Engineer: The binder covers a charged, largely helical surface of a Pseudofrankia helix-turn-helix domain protein.

The target: MAANRTSTSVRTPLPHELREERRQAGRTQREVADEMDWSESKIYRIEKGEVGISTTDLKALLSYYRVTDEDRISYLIRMRRAGREAGPPGS

The starting minibinder, 86 residues: MEKYELVEVELDLEEDPVLFIVLENKDERVEVVFNLDEGEASITVYRGGKEKRKRKRAPNLDALFELFKGRLSEEVIEKIREKFNQ

Predicted starting complex, target first:
């Protein structure tokens, strides 16, 4: 049963939220890869929830997306921490 | 000369269509992000602890396969086509 708020939205929200922040910032995955000195595979996997993101990289990414609301930033960092502690086995 | 085995293939349609492919042989692992609308493949090759990244034009799936110059078996090609066409 899918929630109707974001169509087929993900129940572990950080990867989806990062994709949405990128889209709202008008950036492509290639532009992110170039900015962060990542492979395009890495940004793809982060947004799918297949690989984690460090707090340092998360802050740099949000700065690049021009996310300045401190409550939003704190929320996303808390989501990262919660996902890491409850993360998938073998990640 | 050495052919790749298919490790993973995924079609992501949430945004622009992207075909994500992971290939591997005893020397290398290759990860491909293929943007179908842009006709471009971002290819990352991991070999001997080193990472090389390249971008190649590939206007369609057959052009993508040509970038590997016969290092994909017919079985691997068919599996990727099946994922692309589902």
């Amino acid at each position: 049963m899918a929630a109707n708020r974001t169509s087929t939205s993900v129940r572990t929200p950080l990867p989806h939220e990062l994709r949405e922040e990128r889209r709202q910032a008008g950036r492509t995955q290639r532009e992110v890869a170039d900015e962060m000195d990542w492979s395009e595979s890495k940004i793809y996997r982060i947004e799918k929830g297949e690989v984690g993101i460090s707090t340092t990289d998360l802050k740099a990414l949000l700065s690049y997306y021009r996310v300045t609301d401190e409550d939003r930033i704190s929320y996303l960092i808390r989501m990262r921490r919660a996902g890491r502690e409850a993360g998938p086995p073998g990640s | 000369m050495e052919k790749y085995e298919l490790v993973e293939v995924e079609l992501d349609l949430e945004e622009d269509p992207v075909l994500f492919i992971v290939l591997e042989n005893k020397d290398e692992r290759v990860e491909v992000v293929f943007n179908l609308d842009e006709g471009e493949a971002s290819i990352t090759v991991y070999r001997g602890g080193k990472e090389k990244r390249k971008r190649k034009r590939a206007p369609n799936l057959d052009a993508l396969f040509e970038l590997f110059k016969g290092r994909l078996s017919e079985e691997v090609i068919e599996k990727i086509r099946e994922k692309f066409n589902q």

Analyst: All structures and binding effects here are predictions, not measurements, and may be mistaken.

Engineer: Binder Glu8 salt-bridges target Arg45 but sits near target Glu50; binder Arg53 grips the target's Asp37–Ser39 loop. Would I regret ordering Glu8→Arg/Arg53→Met?

Analyst: Probably; predicted binding worsens, and no reliable pose emerges. Both salt bridges presumably go, but I can't apportion blame. The starting design remains the current lead.

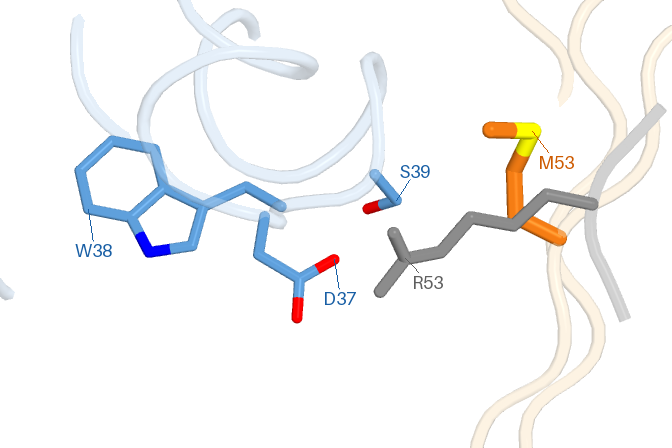
Arg53→Met beside target Asp37, Trp38 and Ser39, with the old side chain gray, the new orange and target residues blue. The close-ups each come from a single predicted structure, whose polar contacts are dashed; the text goes by what most predictions agree on, which may be fewer bonds.

Engineer: Tell me whether Glu8→Gln alone, between target Arg45 and Glu50, affects binding.

Analyst: It seems to: predicted binding improves, making this the current lead. Gln8 hydrogen-bonds to target Glu50. Relieving that repulsion apparently outweighs losing the Arg45 salt bridge and another between binder Glu10 and target Lys48.

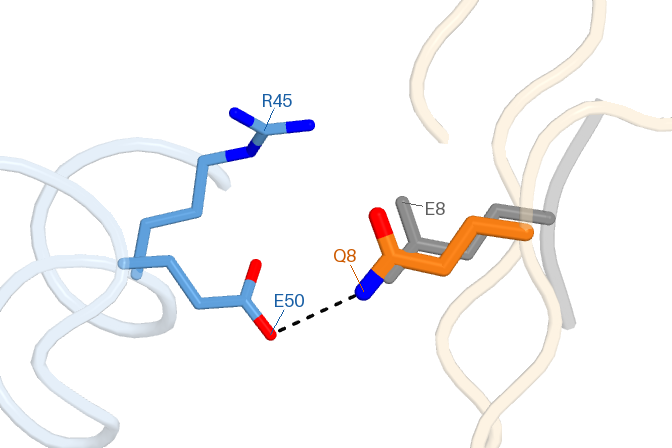
Glu8→Gln beside target Arg45 and Glu50.

Engineer: Binder Glu15 pairs with target Arg22 and Arg23; binder Ile77 has no lasting contact. Does Glu15→Asp/Ile77→Lys enhance affinity over the current lead?

Analyst: Yes, in the prediction, and both mutations carry forward. Asp15 keeps the same partners and Lys77 finds none, so contacts don't explain the gain.

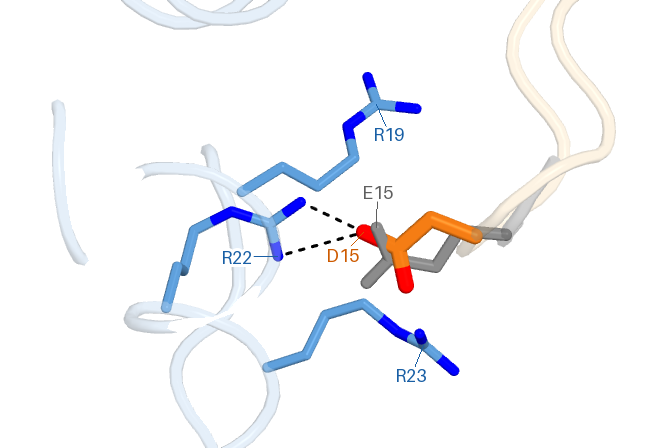
Glu15→Asp near target Arg19, Arg22 and Arg23.

Engineer: Binder Val18 rests on target Tyr44; binder Arg55 bridges target Asp34 and Glu40 beside Arg30. Predict how Val18→His/Arg55→Tyr affects complex formation.

Analyst: It's predicted to be strongly disfavoured, so we drop both. His18 leaves Tyr44, Tyr55 only lies against Arg30, and binder Asp12 stops packing against target Lys48. Lost nonpolar contact, lost charge pairing or both could be responsible.

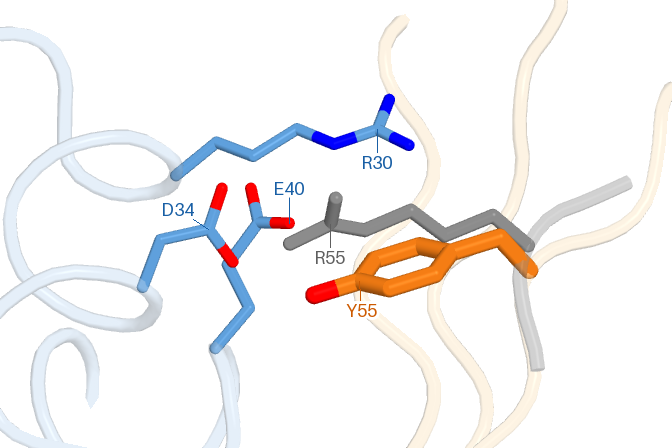
Arg55→Tyr near target Arg30, Asp34 and Glu40.

Engineer: Binder Asp12 bridges target Arg19 and Lys48; binder Phe20 covers target Ser41, Tyr44 and Arg45. Will Asp12→Gly/Phe20→Gln engage the target more strongly?

Analyst: No, far less strongly in the model, with no trustworthy pose. Removing a charged anchor and an aromatic surface together probably undermines the interface. Neither is kept.

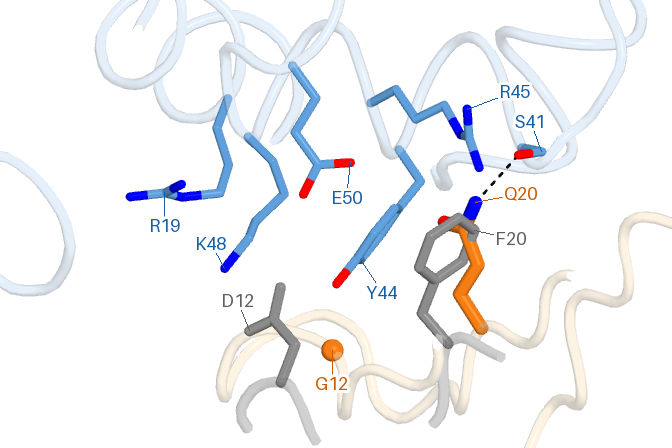
Asp12→Gly/Phe20→Gln near target Arg19, Ser41, Tyr44, Arg45 and Lys48.

Engineer: On the binder, Asp16 grazes target Thr28, Ile21 has no stable contact, Glu40 bridges target Arg30, and Ser42 touches the target's own Glu40. How does Asp16→Glu/Ile21→Val/Glu40→Ile/Ser42→Ala affect binding's thermodynamic favourability?

Analyst: It's computed to rise, and all four enter the current lead. Glu16 settles against Thr28, Ile40 against Arg30, and Ala42 against target Glu40; Val21 stays clear. Longer reach and nonpolar packing along charged side chains may help, but no mutation is isolated.

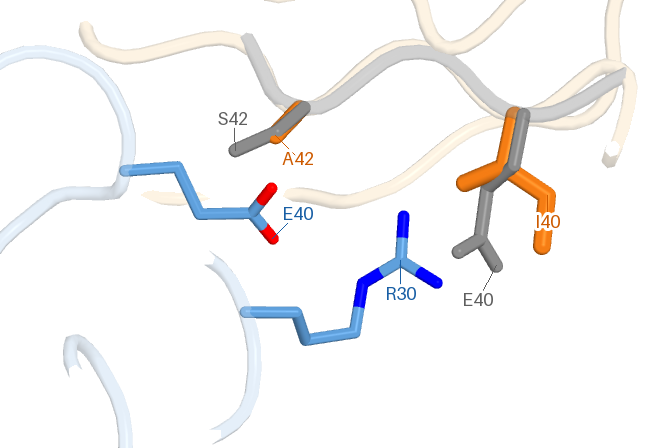
Glu40→Ile/Ser42→Ala beside target Arg30 and Glu40.

Engineer: Binder Phe20 still covers target Ser41, Tyr44 and Arg45. Would I regret ordering Phe20→Tyr?

Analyst: Not really; predicted binding is about unchanged. Tyr20 preserves the packing and hydrogen-bonds to Ser41, perhaps merely replacing a bond to water. Phe20 stays.

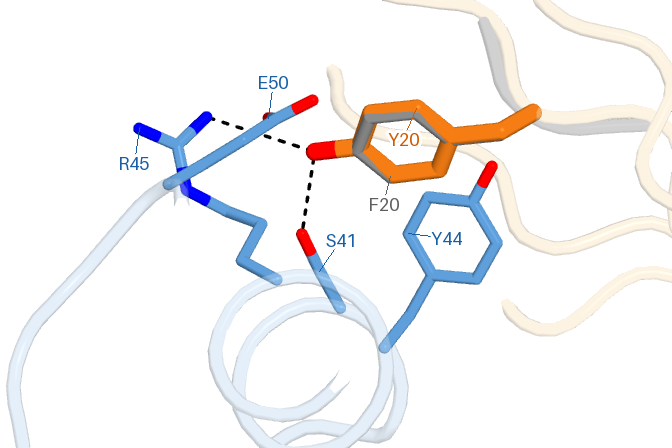
Phe20→Tyr near target Ser41, Tyr44 and Arg45.

Engineer: Binder Glu38 bridges target Arg30, and binder Ala42 touches target Glu40. Tell me whether Glu38→Ala/Ala42→Lys affects binding.

Analyst: It seems to: predicted binding weakens sharply, leaving the pose uncertain. Arg30 loses its acidic partner, and lysine may crowd a spot that accommodates serine or alanine. We discard both.

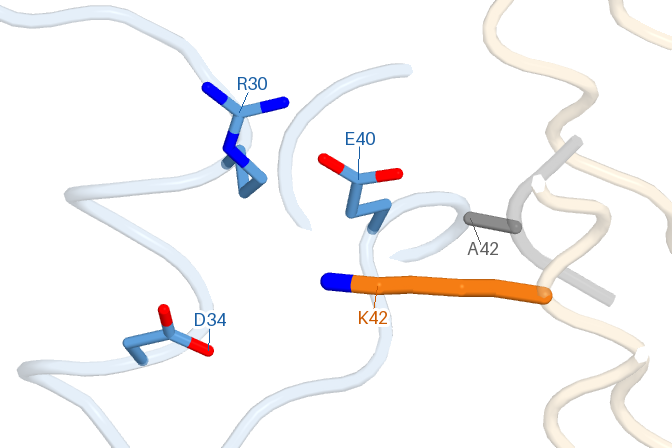
Ala42→Lys near target Arg30, Asp34 and Glu40.

Engineer: Binder Glu10 hydrogen-bonds to target Tyr44, Glu16 touches target Thr28, Arg29 neighbours target Arg45, and Arg53 holds the target's Asp37 loop. Does Glu10→Ala/Glu16→Gln/Arg29→Asn/Arg53→Met enhance affinity?

Analyst: No, predicted affinity is diminished, so the current lead stands. Gln16 retains Thr28, but Ala10 only brushes Tyr44, while Asn29 and Met53 make no lasting contact. The lost polar bonds probably outweigh any relief from like charges.

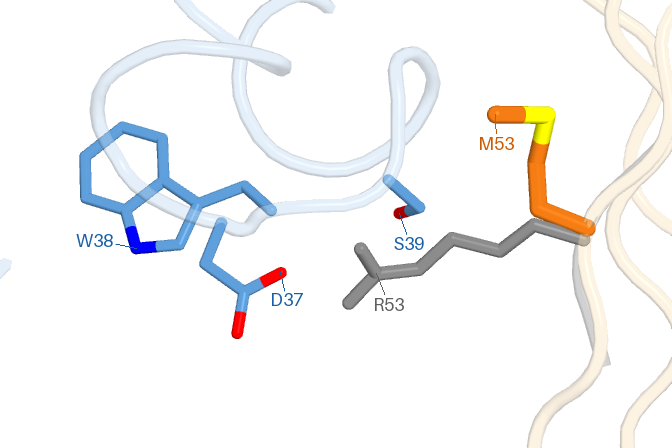
Arg53→Met near target Asp37, Trp38 and Ser39.

Engineer: Binder Lys83, on the second helix, has no steady partner on the target. Predict how Lys83→Val affects complex formation.

Analyst: It's predicted to be essentially unaffected, likely because valine also lies outside the interface. Lys83 stays.

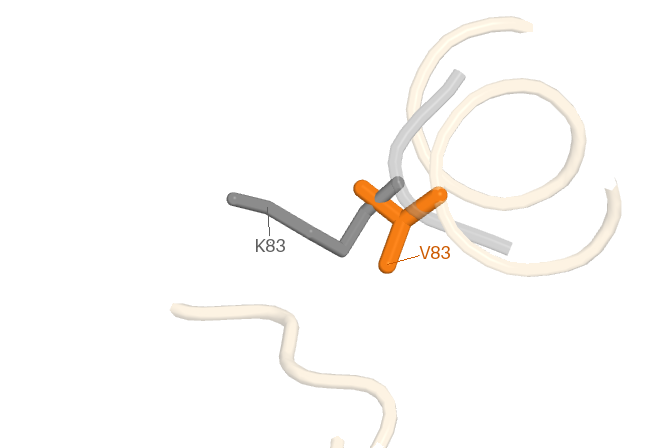
Lys83→Val, with no target residue close enough to draw.

Engineer: Binder Asp15 pairs with target Arg22 and Arg23, Glu31 with target Ser41 and Arg45, Arg53 with target Asp37, and Arg55 with target Asp34 and Glu40. Will Asp15→Asn/Glu31→Pro/Arg53→Tyr/Arg55→Phe engage more strongly?

Analyst: No, the model has it far weaker, without a dependable pose. All those charges disappear, and proline may distort the binder's third strand. None carries forward.

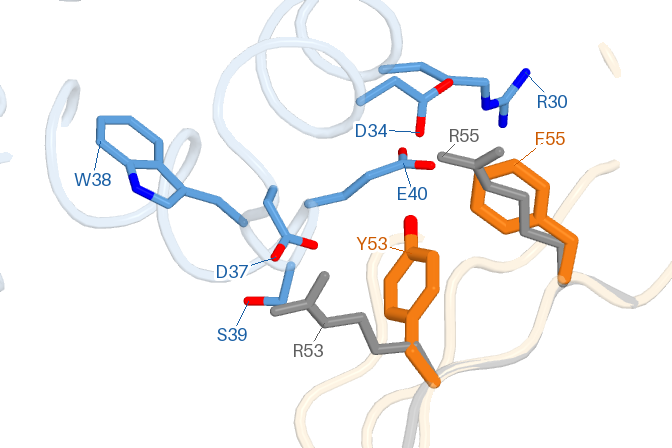
Arg53→Tyr/Arg55→Phe laid onto the earlier design's pose, near target Arg30, Asp34, Asp37 and Glu40.

Engineer: Binder Glu16 meets target Thr28, Phe20 covers the patch around target Tyr44, and Arg53 and Arg55 pair with target acids. How does Glu16→Leu/Phe20→Met/Arg53→Lys/Arg55→His affect binding's favourability?

Analyst: It's computed to fall steeply, so we keep none. Leu16 loses Thr28, and Met20 touches only Tyr44. Lys53 still bridges Asp37 but loses the backbone hydrogen bonds, while His55 merely hydrogen-bonds to target Glu40. Several thinned contacts probably add up.

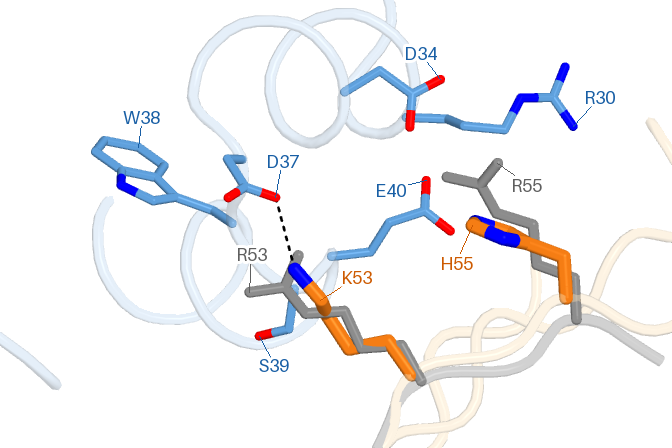
Arg53→Lys/Arg55→His near target Asp34, Asp37, Ser39 and Glu40.

Engineer: Binder Val18 rests on target Tyr44, and Arg55 bridges target Asp34 and Glu40. Would I regret ordering Val18→Ile/Arg55→Leu?

Analyst: Not really; predicted binding is comparable, and the current lead stays. Ile18 retains Tyr44, while Leu55 only skims target Arg30 and Glu40. So Arg55's bridges look dispensable, perhaps offset by repulsion from Arg30. That casts suspicion on His18 in the earlier round, though Tyr55 may have contributed.

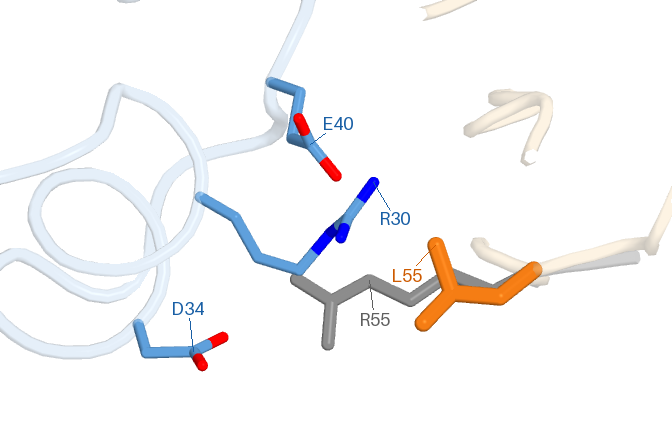
Arg55→Leu near target Arg30, Asp34 and Glu40.

Engineer: Binder Glu14 bridges target Arg19, and binder Arg29 sits near target Arg45. Tell me whether Glu14→Arg/Arg29→Pro affects binding.

Analyst: It seems to: predicted binding weakens, so both are dropped. Arg14 faces the like charges of target Arg19 and Lys48. Binder Asp15 picks up Arg19, but binder Asp12 loses its Lys48 bridge. Repulsion is a plausible cause, though Pro29, which makes no lasting contact, could also strain its strand.

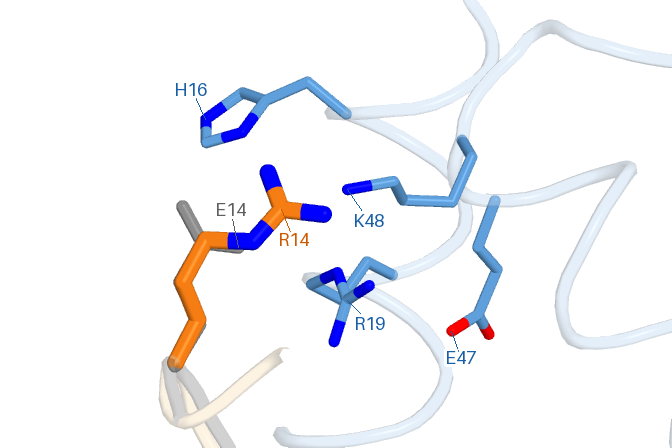
Glu14→Arg near target Arg19 and Lys48.

Engineer: Binder Lys79, on the second helix, makes no steady target contact. Does Lys79→Leu enhance affinity?

Analyst: No, predicted affinity is comparable, presumably because leucine doesn't engage the target either. Lys79 stays.

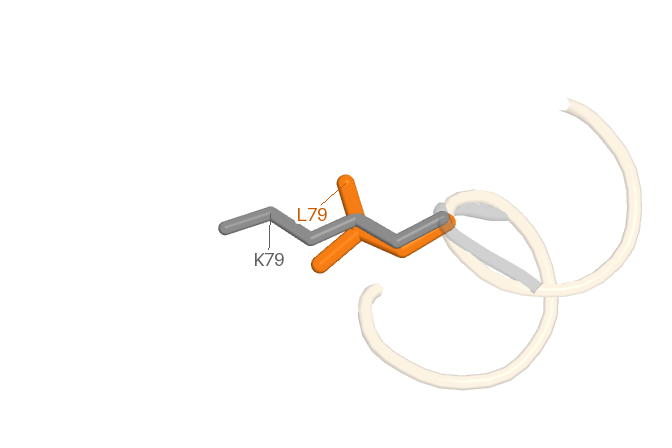
Lys79→Leu, with no target residue near enough to show.

Engineer: Binder Gln8 now hydrogen-bonds to target Arg45 and Glu50, Asp15 pairs with target Arg22 and Arg23, Glu16 touches target Thr28, and Ile40 target Arg30. Predict how Gln8→Arg/Asp15→Glu/Glu16→Asp/Ile40→Glu affects complex formation.

Analyst: It's predicted to be strongly disfavoured, and none is kept. Arg8 bridges Glu50 but drops Arg45, Glu15 keeps its partners, and Asp16 loses Thr28. Binder Glu40 bridges Arg30 while binder Glu38 stops doing so, and binder Val33 leaves target Ser41. The new salt bridges apparently can't offset the losses.

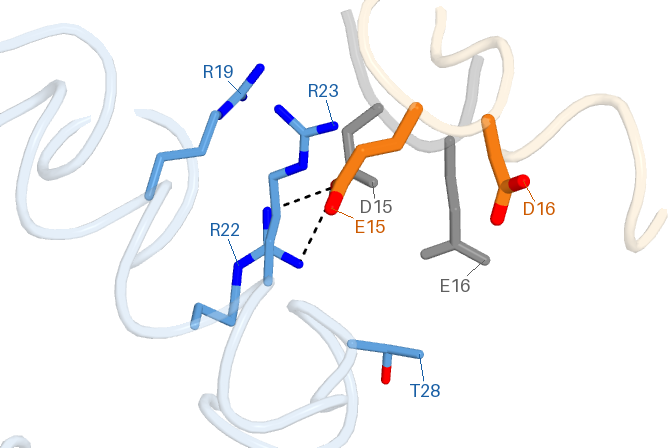
Asp15→Glu/Glu16→Asp near target Arg19, Arg22, Arg23 and Thr28.

Engineer: Which design is best overall?

Analyst: The one carrying Glu8→Gln/Glu15→Asp/Asp16→Glu/Ile21→Val/Glu40→Ile/Ser42→Ala/Ile77→Lys. It's predicted to bind far better than the start, with a confidently modelled interface.

Its sequence: MEKYELVQVELDLEDEPVLFVVLENKDERVEVVFNLDEGIAAITVYRGGKEKRKRKRAPNLDALFELFKGRLSEEVKEKIREKFNQ

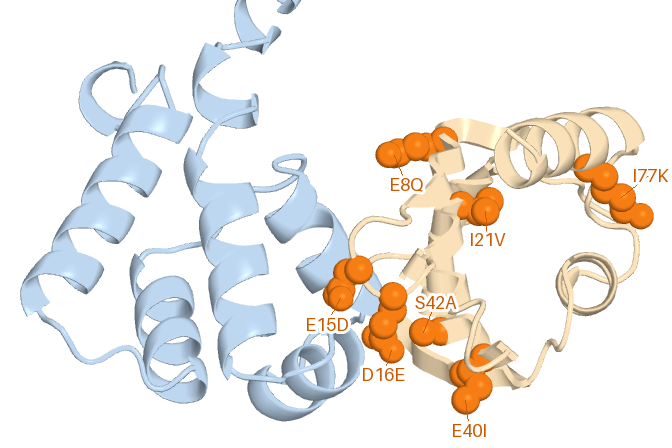
The whole final complex, target pale blue and binder pale orange, with side chains differing from the start as orange spheres.

Engineer: What does this target want from a binder?

Analyst: The predictions favour an aromatic ring at binder position 20 and a branched nonpolar residue at 18, both against target Tyr44. Around them, they favour acids at binder 12, 14, 15, 31 and 38 facing the target's basic residues, and Arg53 holding the target's Asp37 loop. Neutral glutamine suits binder 8, between opposite charges. Binder Glu16, Ile40 and a small residue at 42 are favoured as a group, while 55 looks more tolerant, and 79 and 83 seem to matter little.

Most of this is inferred from combined mutations. With that caveat, the predictions argue against arginine at binder 8 or 14, histidine at 18, lysine at 42, prolines in the third strand, and removing several anchors at once.